Reading substitutions in a nanobody against bacterial acylphosphatase

The target is a bacterial acylphosphatase: MPSIKRIHLIIHGIVQGVNFRFSTRQKALSLGLKGWVRNKKDGSVEAVAEGSEEAISEFIKWCNIGPEMANVTKVQIKEVTASSMLGKFSIEF

The starting binder is a nanobody, numbered sequentially along its chain: QVQLQESGGGLVQAGGSLRLSCAASGSIPSNAAAGWYRQAPGKQREFVAISANGSGFYAGSVKGRFTISRDNAKNTVYLQMNSLEPEDTAVYYCNVFIGLNEYWGQGTQVTVSA

Predicted complex (target, then binder):
């Protein structure tokens, strides 16, 4: 069975108000990833993604770019082993 | 426009170490994702490691043994491979994603003998 991994991401830059969360959900769904994305008070975007190593690698590539209006300056990633179940990739508020 | 060239491959005994380098012909933006993939004969290319701004994500088969890093001043991405096993034998390719463009090197052979 393919290895299932979960990562936590913090995405910095001009990333709020530029359709980042919607675009992130669309990309994650296209990759079959579970998880969520939300805006943080400090202006960053936070995401959790779960799936195959290959899908996660493609998601990380995309998060470093973002949608056309975004300017991503830093992406922090950490592999996590949370016990909670994740559903279909969603936007959280 | 960017060309990538891997180097540092070769023959090594199991348990040994190698450091692969991937030199770019032009600037790699600091926020560009860079990674390593490998392909053994008769197998599909598989993910090895990806770096995003100092953070790394690794395939389970290499985690703890391999470390991806980069030197932005030299436009070079590295893969430090420790505790090599015969199953690590493959052609290793570096990959950089700049904007919407994906760039690949031509590969460097790593052969790990028992």
């Amino acid at each position: 069975m393919p290895s299932i991994k979960r990562i936590h991401l913090i995405i910095h830059g001009i990333v709020q108000g530029v359709n980042f969360r919607f675009s992130t959900r669309q990309k994650a769904l296209s990759l079959g990833l579970k998880g969520w994305v939300r805006n943080k008070k400090d202006g960053s975007v936070e995401a959790v993604a779960e799936g195959s190593e290959e899908a996660i690698s493609e998601f990380i590539k995309w998060c470093n770019i973002g949608p056309e209006m975004a300017n991503v300056t830093k992406v922090q990633i950490k592999e996590v082993t949370a016990s909670s179940m994740l559903g279909k990739f969603s936007i959280e508020f | 426009q960017v060309q990538l060239q891997e180097s540092g491959g070769g023959l090594v005994q199991a348990g040994g170490s190698l450091r692969l380098s991937c030199a770019a012909s032009g600037s790699i933006p600091s926020n560009a994702a860079a990674g390593w993939y490998r392909q053994a004969p008769g197998k599909q290319r598989e993910f090895v490691a990806i770096s995003a701004n100092g953070s790394g994500f690794y395939a389970g088969s290499v985690k703890g043994r391999f470390t991806i890093s980069r030197d932005n001043a030299k436009n070079t991405v590295y893969l430090q491979m420790n505790s090599l096993e015969p199953e690590d034998t493959a052609v290793y390719y570096c990959n950089v994603f700049i904007g919407l463009n994906e760039y690949w090197g031509q590969g460097t052979q790593v052969t790990v003998s028992a």

All structures and binding changes here come from a computer model that scores predicted interfaces, and none has been measured.

What does E102→N, in the binder's CDR3, do to the starting sequence?

Prediction: Binding is predicted to improve greatly. E102 forms a salt bridge with target K61, and the shorter, neutral asparagine hydrogen-bonds to that lysine instead. Binder F47 also gains contact with target E54, and binder L100 with target I65. A salt bridge is not automatically the best option, and the gain may reflect a better fit across this helix. This design becomes the parent sequence, the baseline for comparison.

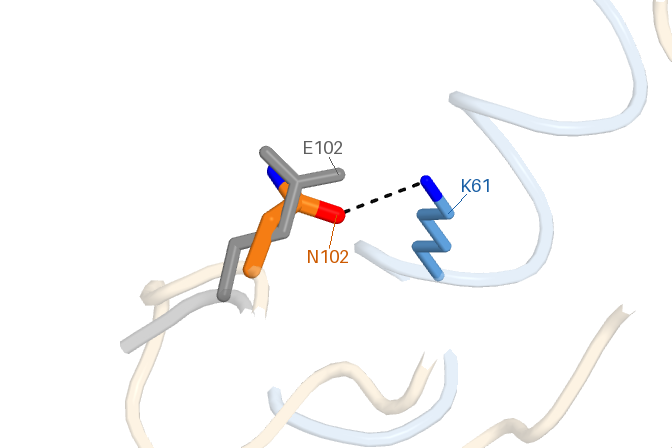
E102→N beside target K61, with the old side chain gray, the new one orange and target residues blue. In every panel, a dashed line is a polar contact in that particular model; the text follows the consensus of the predictions, so the two can differ.

How does F97→Y, also in CDR3, compare with the parent sequence?

Prediction: The two are about level by the score. Either ring lies against target K61 and I65, so the added hydroxyl seems to contribute little. A backbone hydrogen bond appears between binder N53 and target V75, without evident benefit. The parent sequence keeps F97.

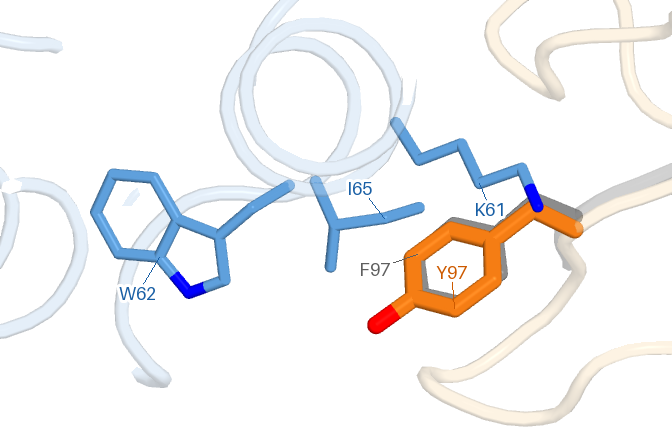
F97→Y with target K61, W62 and I65.

What follows from N31→T in CDR1?

Prediction: Binding is predicted to stay much the same. The asparagine hydrogen-bonds to the backbone of target N64 and V72, whereas threonine rests against target T73, and binder F47 loses target E54. Those hydrogen bonds appear replaceable, but N31 stays.

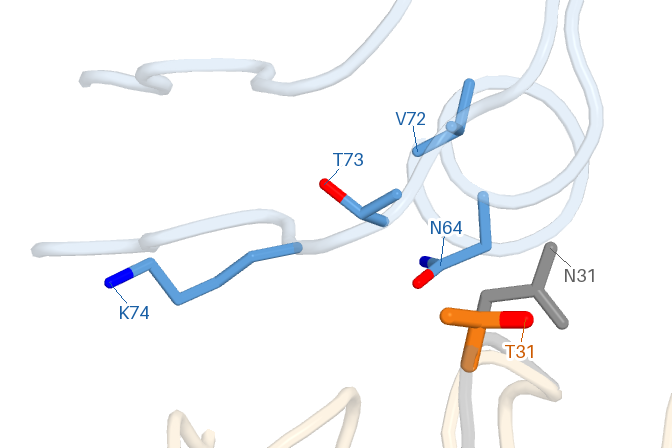
N31→T with target N64, V72, T73 and K74.

Staying in CDR1, what is the effect of A33→Q?

Prediction: This design is predicted to bind far more weakly. The alanine's methyl group sits against target K61, and with glutamine the model cannot place the binder reliably. A longer, polar side chain probably lacks room here, though there is no dependable structure to confirm it. A33 is retained.

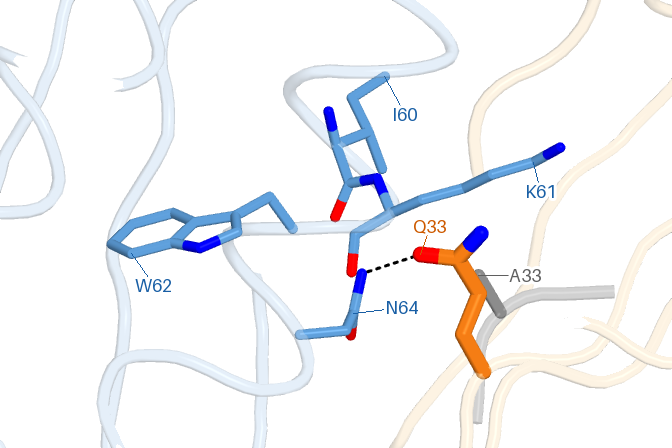
A33→Q with target I60, K61, W62 and N64.

How does the design with F57→Q, in CDR2, fare?

Prediction: It is inferior by the score. The phenylalanine covers target K5, I7, E53, I56 and I60, a largely hydrophobic patch where strand meets helix. Glutamine touches only target I60 and I77. Binder Y58 gains a backbone hydrogen bond to target K5, while binder F47 loses target E54. A polar amide is probably poor cover for the isoleucines, and the substitution is dropped.

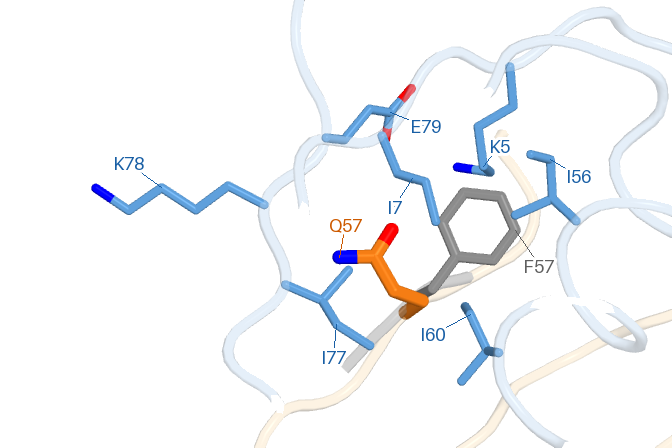
F57→Q with target K5, I7, I56, I60 and I77.

What happens with L100→I in CDR3?

Prediction: The substitution is predicted to impair binding. Leucine reaches target I65, but isoleucine makes no lasting contact with the target. The two are isomers, so shape is the likely cause: isoleucine branches right next to the backbone and presents its bulk differently. The parent sequence is unchanged.

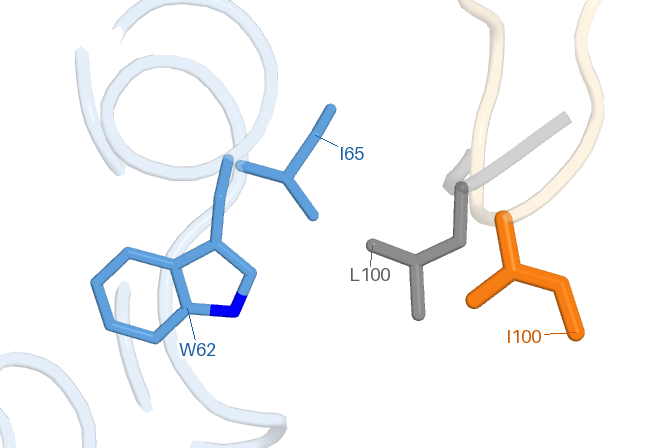
L100→I with target W62 and I65.

What do F57→L and L100→R do together?

Prediction: The pair is predicted to bind more tightly. L57 keeps hydrophobic contact with target K5, I7 and I60, giving up E53 and I56. R100 still lies along target I65, and also reaches P67 and hydrogen-bonds to the backbone of G66 in the adjoining loop. Arginine offers both a long carbon stalk and a hydrogen-bonding tip. Elsewhere, binder N31 and A52 engage target N64, and the backbones of binder N53 and target V75 pair up. This design cannot divide the credit between its substitutions, and both enter the parent sequence.

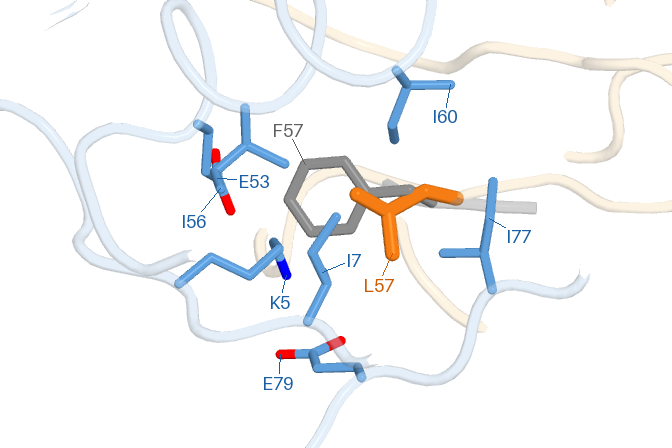
F57→L with target K5, I7, E53, I56 and I60.

With L57 in place, what comes of R100→V?

Prediction: Binding is predicted to be much worse. Valine loses the arginine's hold on target I65, G66 and P67, and binder A52 parts from target N64. Like isoleucine, valine branches near the backbone and makes no steady contact, which suggests that this position needs reach. R100 remains, and it appears to matter greatly in this parent sequence.

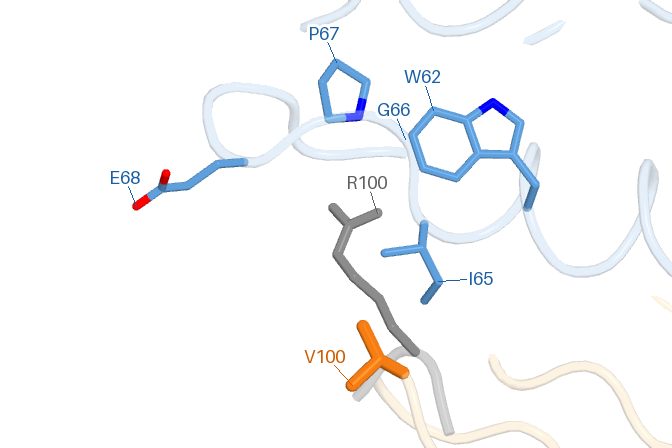
R100→V with target W62, I65, G66, P67 and E68.

What about A52→V in CDR2?

Prediction: This design is superior by the score. Both alanine and valine touch target N64, so the contacts alone do not explain the gain. Valine's extra methyl groups may fill the space beside the helix more snugly. V52 joins the parent sequence.

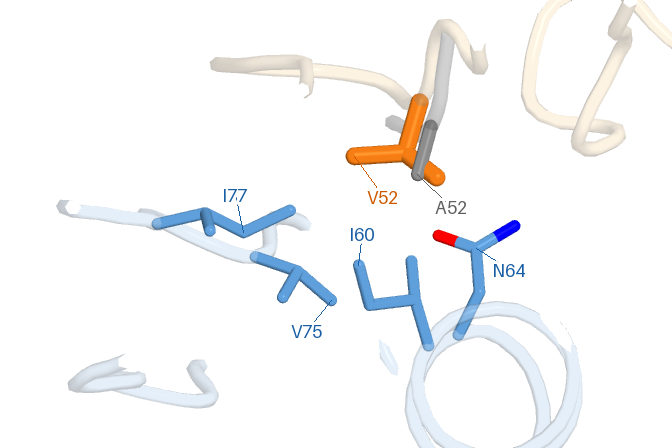
A52→V with target I60, N64, V75 and I77.

One residue along, how does N53→D turn out?

Prediction: The design is predicted to bind more weakly. N53 hydrogen-bonds to the backbone of target T73 and pairs its own backbone with target V75. Aspartate loses both links and simply rests against target K74. Binder V52 and L57 pick up target I60 and E79 respectively, but binder Y37 sits less closely on target S57 and K61, and binder S55 leaves target Q76. A negative charge may disturb the fit along this strand, so N53 is kept.

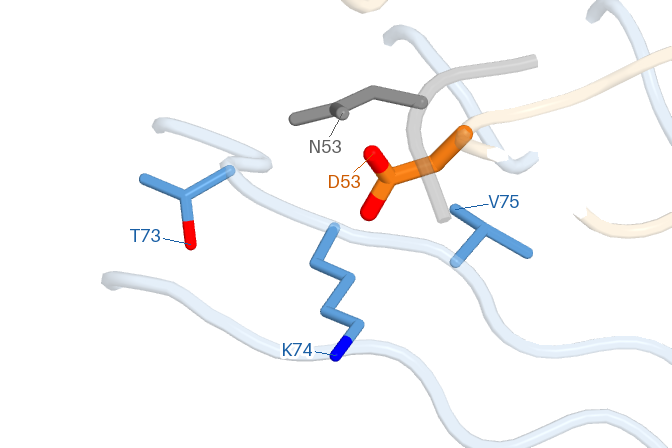
N53→D with target T73, K74 and V75.

Where does L57→K lead?

Prediction: It is predicted to impair binding severely. Leucine contacts target K5, I7 and I60, whereas the lysine design yields no trustworthy binding arrangement. A positive charge among isoleucines and next to a target lysine is plausibly costly. L57 stays.

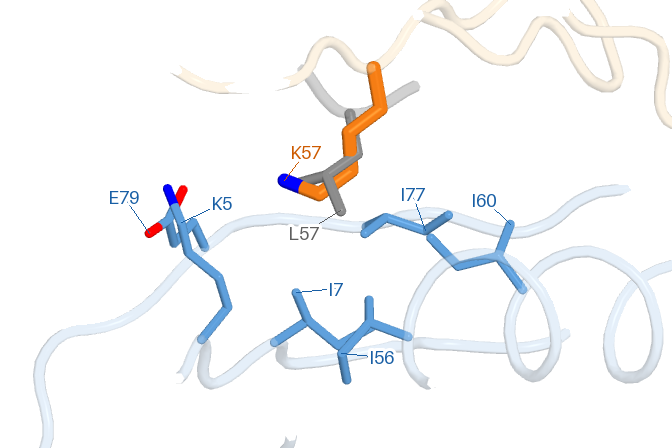
L57→K with target K5, I7, I56, I60, I77 and E79.

What does N95→E do at the base of CDR3?

Prediction: This design is predicted to bind worse. Glutamate replaces the asparagine's hydrogen bond to target K61 with a salt bridge and side-chain packing. However, binder N102 loses its hydrogen bond to that lysine, and binder Y37 loses its packing against target S57 and K61. One attractive pairing seems to come at the expense of its neighbours. The parent sequence keeps N95.

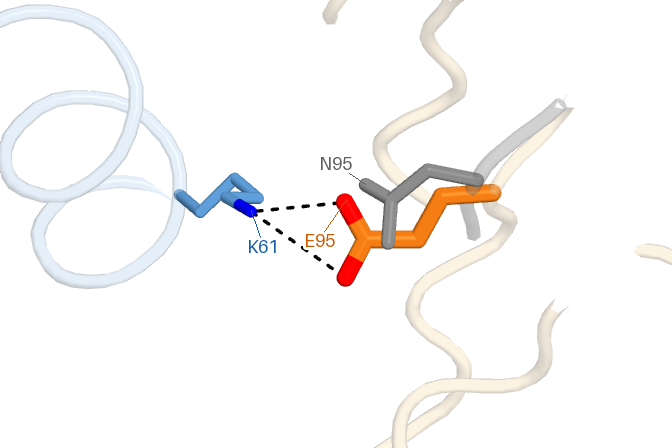
N95→E with target K61.

How does G99→A in CDR3 compare?

Prediction: Predicted binding is essentially unchanged. Glycine and alanine both only graze target I65, so the added methyl probably has little to act on. G99 is left in place.

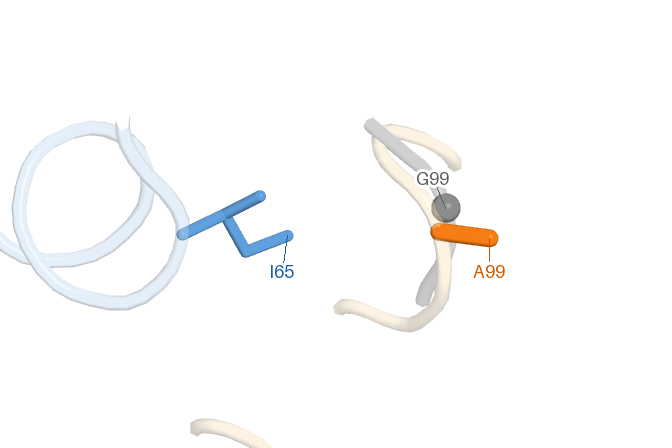
G99→A with target I65.

Back in CDR2, what is the result of N53→H?

Prediction: The score shows no clear difference. Histidine gives up the hydrogen bond to target T73 and leans on target K74, as aspartate does, but it preserves the backbone pairing with target V75. That pairing, or the absence of a negative charge, may therefore matter more than the bond to T73. N53 remains.

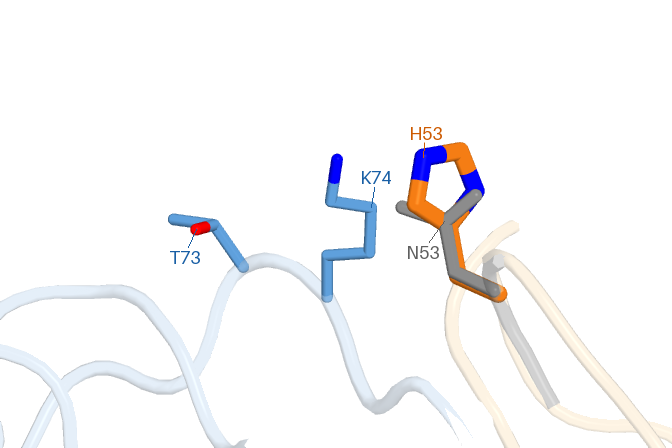
N53→H with target T73 and K74.

What happens when G99→R and N102→D are combined?

Prediction: The design is predicted to bind about as well as the parent sequence. R99, like glycine, merely brushes target I65. D102 turns the hydrogen bond with target K61 into a salt bridge, but sits near the like charge of target E58. Attraction and repulsion may cancel, although neither substitution is tested alone. Neither is carried forward.

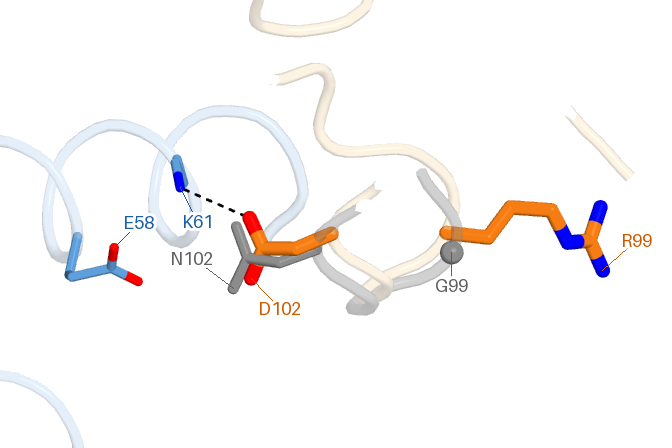
N102→D and G99→R with target E58 and K61.

How does G56→Y in CDR2 play out?

Prediction: It is predicted to leave binding roughly where it was. Glycine only skims target I77, and tyrosine finds no stable partner. Binder V52 gains target I60, while binder S55 trades contact with target Q76 for a hydrogen bond to the backbone of target V75. The ring seems tolerated but unused, and G56 is retained.

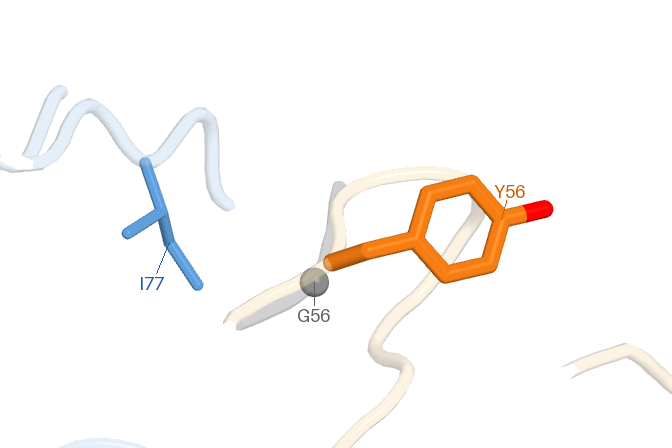
G56→Y with target I77.

What is the effect of L57→N together with F97→E?

Prediction: The pair is predicted to bind far worse. In the parent sequence, L57 covers target K5, I7 and I60, and F97 lies against target K61 and I65. With both made polar, the model finds no convincing complex. Lost hydrophobic packing is a likely cause, but the blame cannot be assigned to either substitution. Both are dropped.

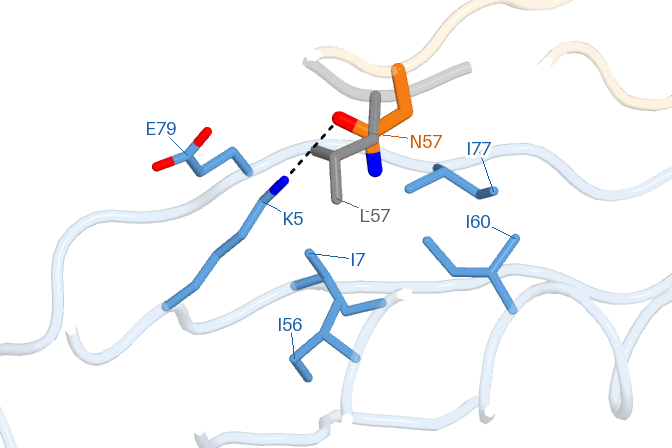
L57→N with target K5, I7, I56, I60, I77 and E79.

The best design overall carries A52→V, F57→L, L100→R and E102→N. It is predicted, with a confidently modelled interface, to bind far more tightly than the starting nanobody: QVQLQESGGGLVQAGGSLRLSCAASGSIPSNAAAGWYRQAPGKQREFVAISVNGSGLYAGSVKGRFTISRDNAKNTVYLQMNSLEPEDTAVYYCNVFIGRNNYWGQGTQVTVSA

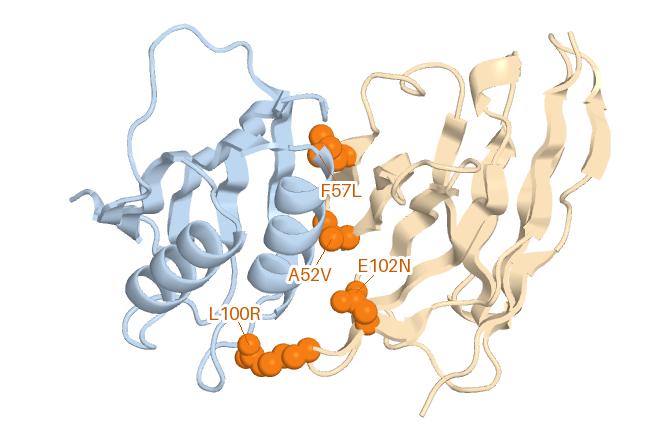
The final complex, with the target pale blue, the binder pale orange and side chains that differ from the start as orange spheres.

So what does this target want from a binder? The predictions favor surrounding target K61 with hydrogen-bonding partners at binder Y37, N95 and N102, an aromatic ring at 97 and a small residue at 33. They favor a hydrophobic side chain at binder 57 over target K5, I7 and I60, valine at 52 against target N64, and a long arginine at 100 reaching target I65 through P67. Along the target's T73 to I77 strand, they favor backbone hydrogen bonds from binder 53 and 55, with asparagine or histidine at 53. Binder F47, I50, G60 and K63 also contact the target, but are never varied. Positions 31, 56 and 99 appear tolerant of the changes tried.

The predictions disfavor polar or charged side chains at binder 57, glutamine at 33, aspartate at 53 and residues that branch near the backbone at 100. They also disfavor glutamate at 95 or 102, where a neutral asparagine scores better than a salt bridge to target K61.